Scientist: The target is a bacterial HNH nuclease domain-containing protein.

Target sequence: MNYKQKYLKHFGYGEQDFVPCEICGKTANGGVHHIKSKGRGGSDNIENLAGLCIGCHNDCHNEILSERDMLYIHKRFMVATTGPMGKKL

Starting minibinder: QLIKEYDRIDDVDFSALLSSPRPVIAVVVQDGFTFDFIKARGRVTLIIEKDGRGLPFHVPLDEEEIRRIVNRFLNQ

A model of the two together, with the target as the first chain:
Amino acid sequence: MNYKQKYLKHFGYGEQDFVPCEICGKTANGGVHHIKSKGRGGSDNIENLAGLCIGCHNDCHNEILSERDMLYIHKRFMVATTGPMGKKL
Amino acid sequence: QLIKEYDRIDDVDFSALLSSPRPVIAVVVQDGFTFDFIKARGRVTLIIEKDGRGLPFHVPLDEEEIRRIVNRFLNQ
Repeated sequence: MNYKQKYLKHFGYGEQDFVPCEICGKTANGGVHHIKSKGRGGSDNIENLAGLCIGCHNDCHNEILSERDMLYIHKRFMVATTGPMGKKL
Repeated sequence: QLIKEYDRIDDVDFSALLSSPRPVIAVVVQDGFTFDFIKARGRVTLIIEKDGRGLPFHVPLDEEEIRRIVNRFLNQ
């Protein structure tokens, strides 16, 4: 199972489902981004993978959003998506 | 400086956050809640979390709506 399929499975997205950008909430048409790149030792672990729109993906590549920023955002996204269905604070 | 932390919602300069041309992250830890305001690409993602459980809200660039949502949780 490749890392993109792993991402979809972890968050419960079907292959034809809407996948939100973790930063802005629009369609994650920029694909699944490695927060720490594989060339720098980044893993395919879910903690290192973020679905992003093209614009937010480019912000990461252009260092407008740093690796530290993305790790924080992704951690908060995981908190928002791991709760029981429909339960509120 | 993308991530700024605040002790109270009233310390956040929402005018500056909402008008920023760059992504901005503001974090408020108040009354056992963590509020994350993630502004990017003309949108705000607000995550409200307590006790490891969070809810996302997607809010347009509107301070009044943000405050209305937050106040539902802060007993305002």

Colleague: All structures and binding changes here are computed, not measured, and reflect how a structure prediction model rates each variant's interface.

Scientist: What do A to Y at position 40 and G to A at position 54 do to the binder? A40 grazes target I23 and C24, and G54 grazes target V79, A80 and L89.

Colleague: The mutant is computed to be strongly unfavorable, with no reliable binding pose. Both edits add bulk, so crowding is possible, but neither can be singled out.

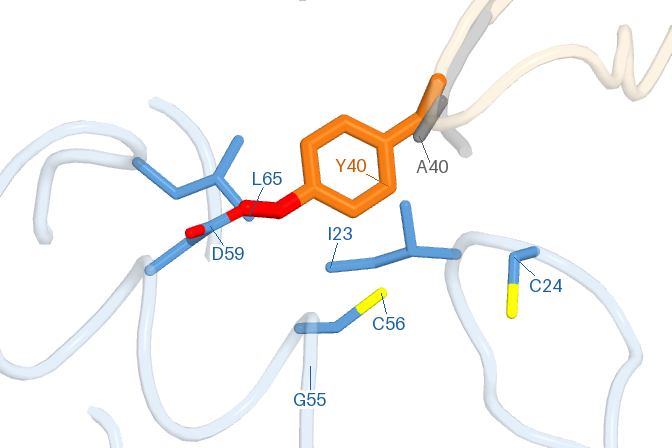
A to Y at binder position 40 near target I23 and C24, with the old side chain gray, the new orange and the target blue. These views use one predicted model apiece and draw its polar contacts as dashes; the description keeps to bonds found in a majority of the models.

Scientist: And P to N at position 23 with R to K at position 53? The proline rests on target I64 and L65, while the arginine skims target V79, K87 and L89.

Colleague: They are predicted to destabilize the complex greatly, leaving its arrangement uncertain. Asparagine may suit that hydrophobic patch poorly and loosen the binder's loop.

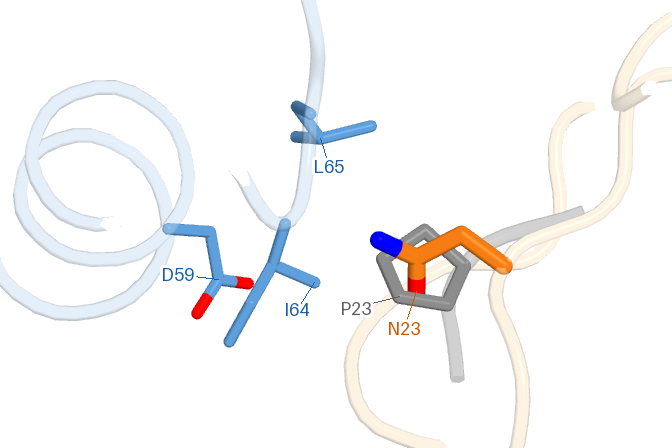
P to N at binder position 23, beside target I64 and L65.

Scientist: Take R to H at position 41 and E to L at position 49. R41 lies against target G55 and C56 and pairs with D59. E49 touches target V79 and pairs with R76.

Colleague: That is computed to be highly unfavorable. The histidine hydrogen-bonds to target K26, G55 and D59, and the leucine packs on target R76 and V79. Yet both salt bridges vanish, as does binder D36's hold on target Y72, and the new bonds probably cannot compensate.

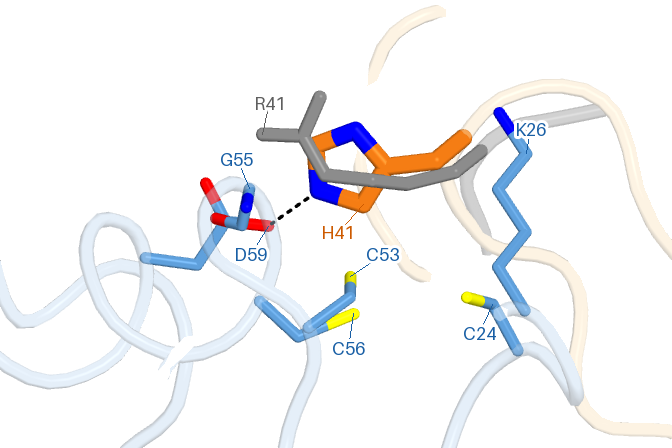
R to H at binder position 41, near target G55, C56 and D59.

Scientist: What about I to Y at position 3 and R to V at position 43? I3 packs on target Y72. R43 touches target C24 and K26 and hydrogen-bonds to the C24 backbone.

Colleague: The pair is predicted to destabilize the complex. Tyrosine still meets target Y72, but valine keeps only the packing on target C24. Its short, nonpolar side chain cannot make the hydrogen bond, which may contribute.

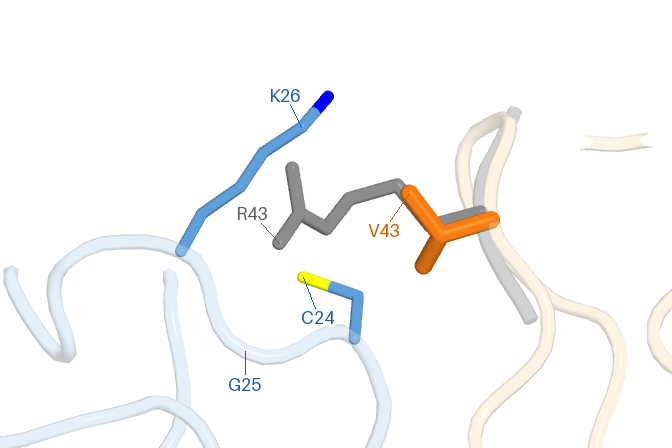
R to V at binder position 43, beside target C24 and K26.

Scientist: Suppose we make I to V at position 3, against target Y72, and R to I at position 53, which brushes target V79, K87 and L89.

Colleague: The computed effect is very unfavorable. Valine retains its contact, isoleucine finds no lasting partner, and binder L2, T34 and D36 lose packing on target L65, R76 and Y72, respectively. The interface may have shifted.

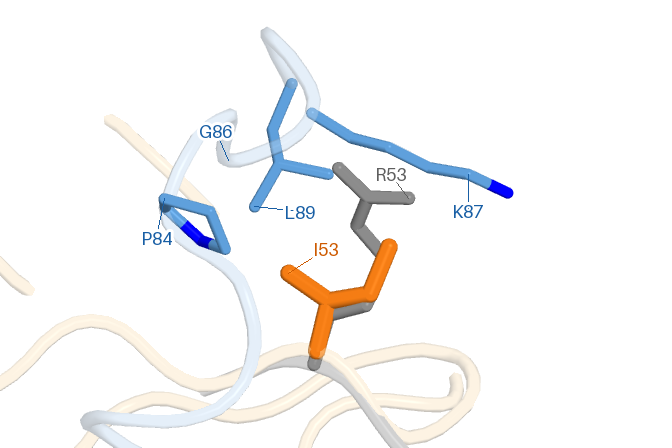
R to I at binder position 53, near target K87 and L89.

Scientist: How do I to V at position 48 and E to Y at position 49 fare? I48 touches target L89, and E49 contacts target V79 and forms the salt bridge with R76.

Colleague: They are predicted to destabilize the complex severely, and no convincing pose emerges. This again removes the acid facing target R76, a plausible cause, though not an isolated one.

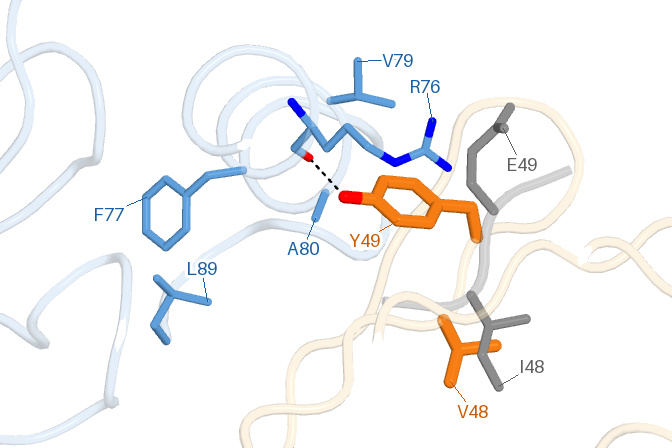
I to V at binder position 48 and E to Y at position 49, near target R76, V79 and L89.

Scientist: Consider K to W at position 50 and R to Y at position 53. Both old residues lightly touch target L89, and R53 also skims target V79 and K87.

Colleague: This mutant is computed to be markedly unfavorable. Neither ring settles against the target, and the contacts don't explain so large a loss.

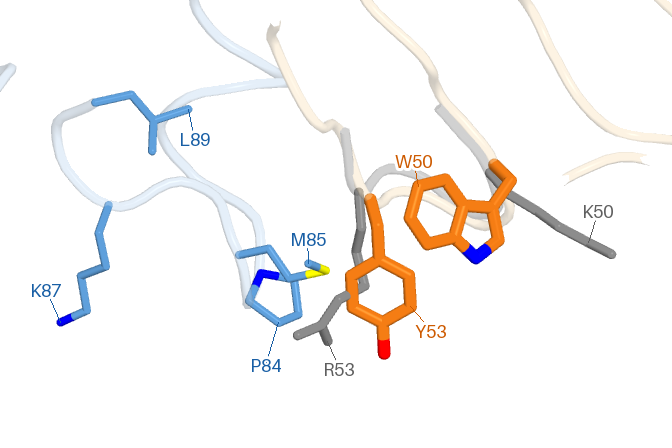
K to W at binder position 50 and R to Y at position 53, near target K87 and L89.

Scientist: What of D to E at position 36 with I to M at position 38? D36 packs on target Y72 and R76, hydrogen-bonding to the first and forming a salt bridge with the second. I38 sits on target I73.

Colleague: Together they are predicted to destabilize the complex sharply, with no dependable pose. The charge is preserved, so side-chain length or shape may matter at one or both positions.

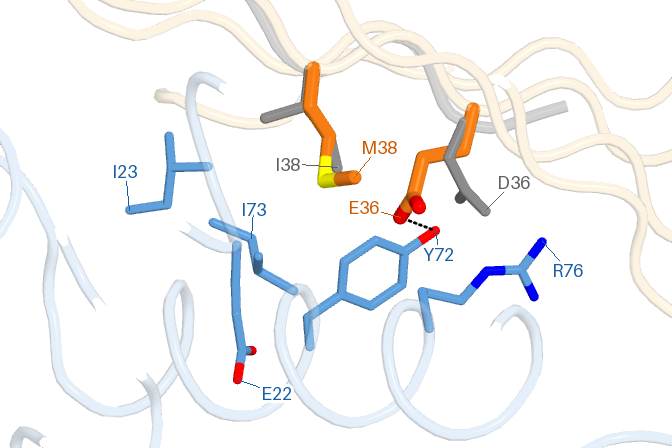
D to E at binder position 36 and I to M at position 38, facing target Y72, I73 and R76.

Scientist: Then P to K at position 23 and D to T at position 36? The proline covers target I64 and L65, and the aspartate links target Y72 and R76.

Colleague: The outcome is computed to be very unfavorable, and the binder's placement is uncertain. Lysine brings charge to a hydrophobic patch, while threonine cannot form the salt bridge. Either could be responsible.

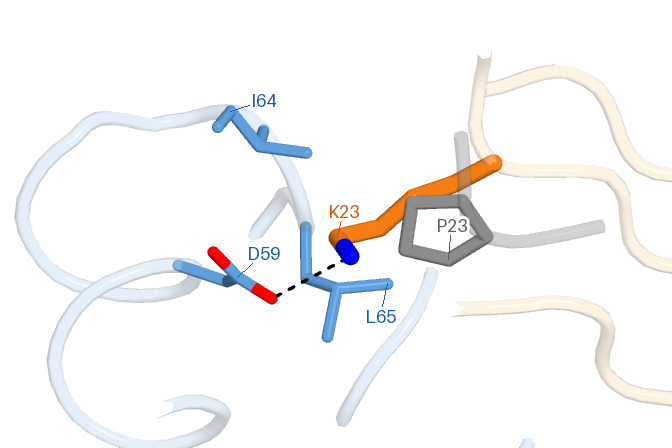
P to K at binder position 23, near target D59, I64 and L65.

Scientist: What about V to R at position 27 and P to M at position 56? V27 packs on target Y72, and P56 on target A80.

Colleague: These are predicted to stabilize the complex, and the mutant becomes the running best. Arginine still lies against target Y72, while methionine reaches target F77 and L89. Its flexible, nonpolar chain may cover that surface better than proline, though the edits share the credit.

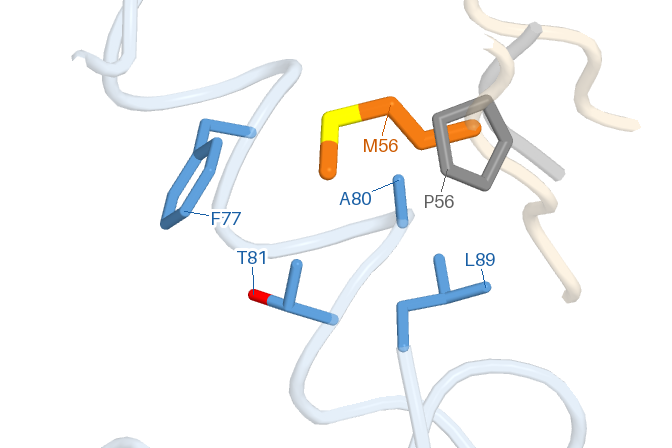
P to M at binder position 56, near target F77, A80 and L89.

Scientist: On that background, try A to R at position 40 and G to F at position 54. A40 skims target I23, C24 and C56, and G54 skims target V79, A80, M85 and G86.

Colleague: That is computed to be strongly unfavorable, without a trustworthy pose. One or both sites may lack room for a large side chain.

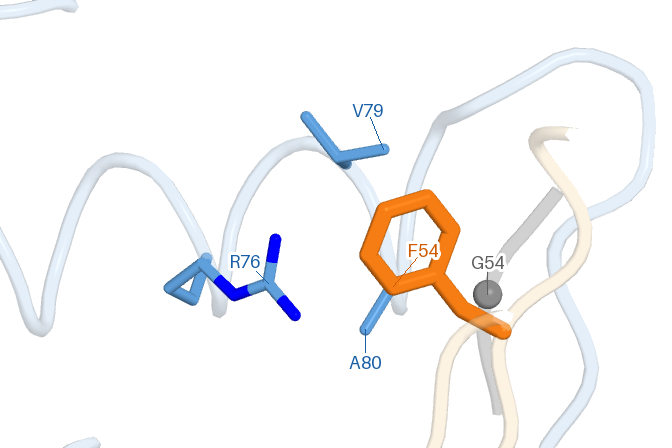
G to F at binder position 54, near target R76, V79 and A80.

Scientist: And L to K at position 2 with R to A at position 41? L2 touches target D69, while R41 packs on target G55 and C56 and pairs with D59.

Colleague: A large destabilization of the complex is predicted. Lysine makes no lasting contact. Alanine touches target C24 and hydrogen-bonds through its backbone to target K26, but cannot pair with target D59. As with histidine, losing that salt bridge is a likely cost.

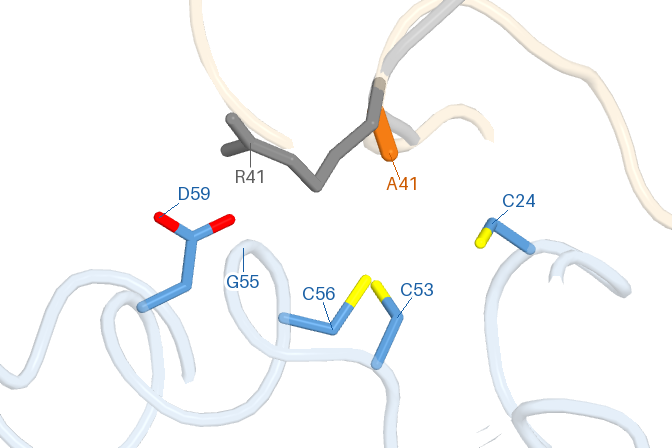
R to A at binder position 41, near target C24, C56 and D59.

Scientist: What if L to K at position 2, beside target D69, comes with R to K at position 43? R43 packs on target C24 and K26 and bonds to the C24 backbone.

Colleague: The computed effect is about neutral, so the running best stays. Binder K2 again has no stable partner, and binder K43 keeps the packing without the hydrogen bond. That bond therefore seems dispensable, and the previous loss probably came from position 41.

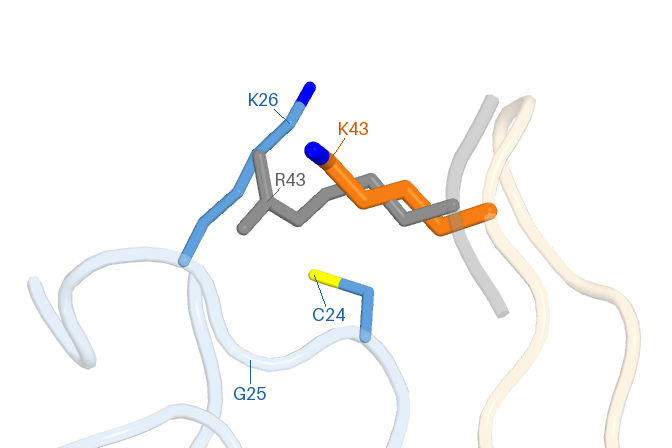
R to K at binder position 43, beside target C24 and K26.

Scientist: Take I to F at position 3, against target Y72, and G to V at position 54, which grazes target V79, A80, M85 and G86.

Colleague: The mutant is computed to be highly unfavorable. Phenylalanine keeps the contact and valine packs on target V79 and A80, but binder E49 loses touch with target V79. The branched valine may crowd its neighbors, or the ring may fit poorly.

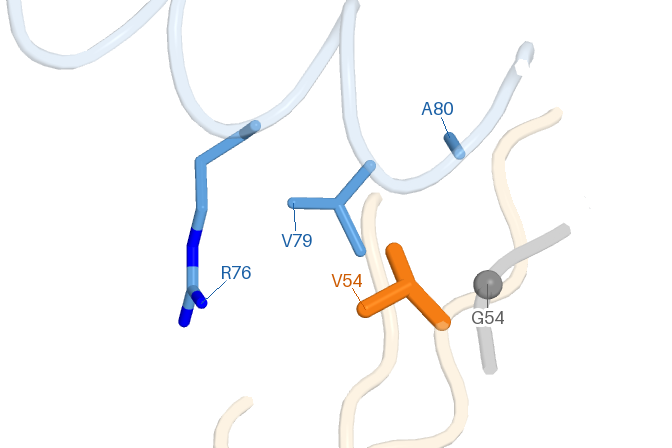
G to V at binder position 54, facing target V79 and A80.

Scientist: How about G to A at position 54 and L to E at position 55? The glycine skims that same stretch around target V79, and the leucine brushes target A80 and L89.

Colleague: They are predicted to stabilize the complex, and both join the running best. Alanine packs on target V79 and A80, binder M56 gains target A80, and glutamate has no persistent contact. A methyl group may be just enough to fill the gap, although the glutamate could help indirectly. This also casts suspicion on the tyrosine at binder position 40 in the first mutant.

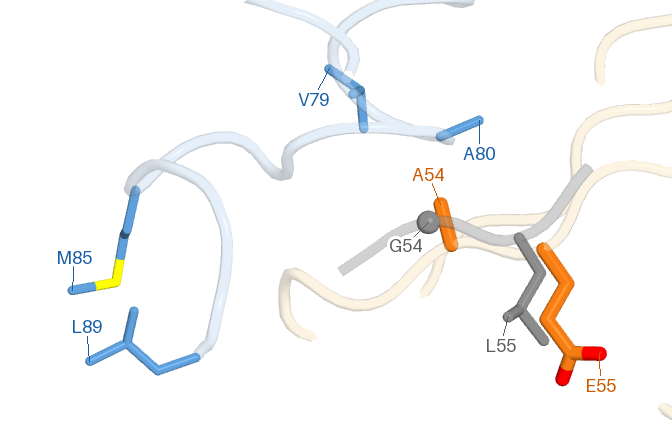
G to A at binder position 54 and L to E at position 55, near target V79, A80 and L89.

Scientist: What follows from I to L at position 3 and E to M at position 49? I3 meets target Y72, and E49 touches target V79 and pairs with R76.

Colleague: The change is computed to be very unfavorable. Leucine stays on target Y72 and methionine packs on target R76 and V79, but the salt bridge is gone. Along with leucine and tyrosine at position 49, this suggests that packing cannot replace the charge.

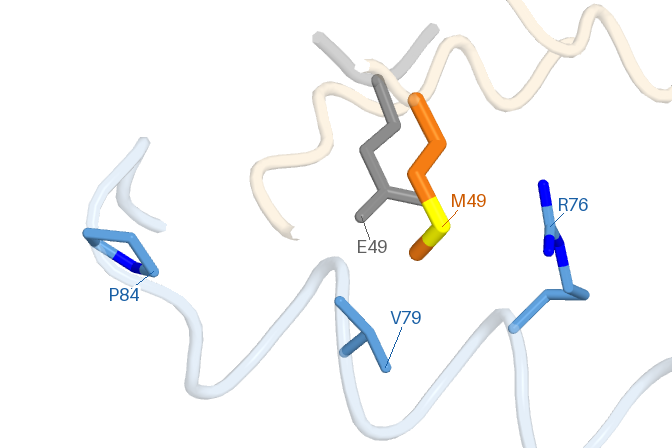
E to M at binder position 49, beside target R76 and V79.

Scientist: And P to L at position 23 with I to L at position 66? P23 rests on target I64 and L65, whereas I66, in a binder helix, has no regular target contact.

Colleague: That pair is predicted to destabilize the complex. Binder L23 keeps target L65 but loses I64, and binder L66 remains out of contact. Proline's shape may matter beyond its hydrophobicity, though an effect of position 66 on the fold remains possible.

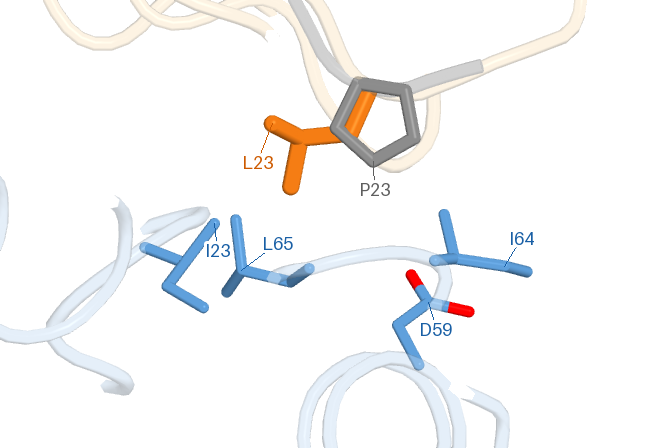
P to L at binder position 23, beside target I64 and L65.

Scientist: What about I to V at position 3 and H to R at position 58? I3 packs on target Y72, and H58 on target G25.

Colleague: The computed result is unfavorable. Valine holds its contact, but arginine only grazes target C24 and G25, and binder T45 loses its hydrogen bond to the target I23 backbone. The longer side chain may disturb the fit against that loop.

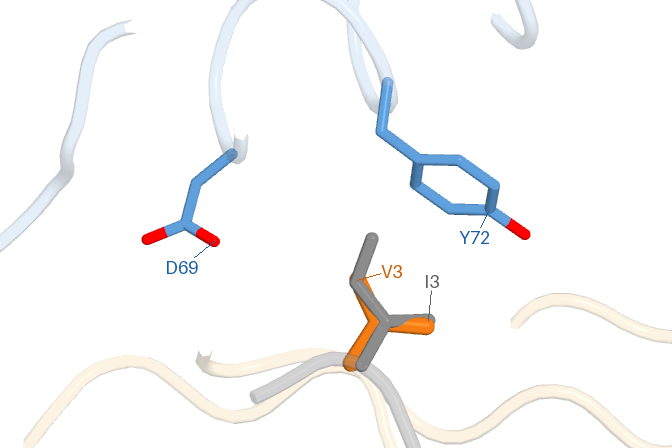
I to V at binder position 3, near target D69 and Y72.

Scientist: Which design is best overall?

Colleague: The one carrying V to R at position 27, G to A at position 54, L to E at position 55 and P to M at position 56. It is predicted to stabilize the complex greatly relative to the start, with a confidently modelled interface.

Final sequence: QLIKEYDRIDDVDFSALLSSPRPVIARVVQDGFTFDFIKARGRVTLIIEKDGRAEMFHVPLDEEEIRRIVNRFLNQ

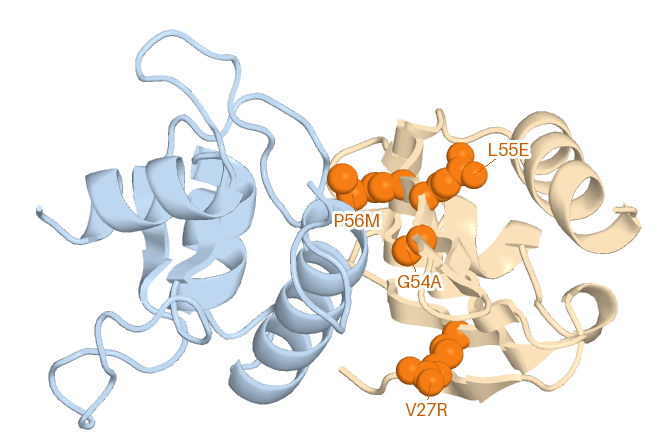
The final complex, with the target pale blue, the binder pale orange and the changed side chains as orange spheres.

Scientist: So what does this target want from a binder?

Colleague: The predictions favor complementary charges around a closely fitted hydrophobic surface. Binder D36 and E49 supply acids for target R76, and binder R41 supplies a long, basic side chain for target D59. Binder D36 and R27 hydrogen-bond to target Y72, and binder T45 to the target I23 backbone.

For packing, they favor binder I3 on target Y72, binder I25 and I38 on target I73, proline at position 23 on target I64 and L65, and histidine at position 58 on target G25. Around target F77, V79 and A80, they favor a small alanine at binder position 54 and a flexible methionine at position 56.

Binder positions 2 and 43 appear to tolerate lysine. The predictions argue against removing the salt bridges, putting large side chains at position 40 or anything bigger than alanine at position 54, and replacing P23 or R53, with the caution that every edit came paired with another.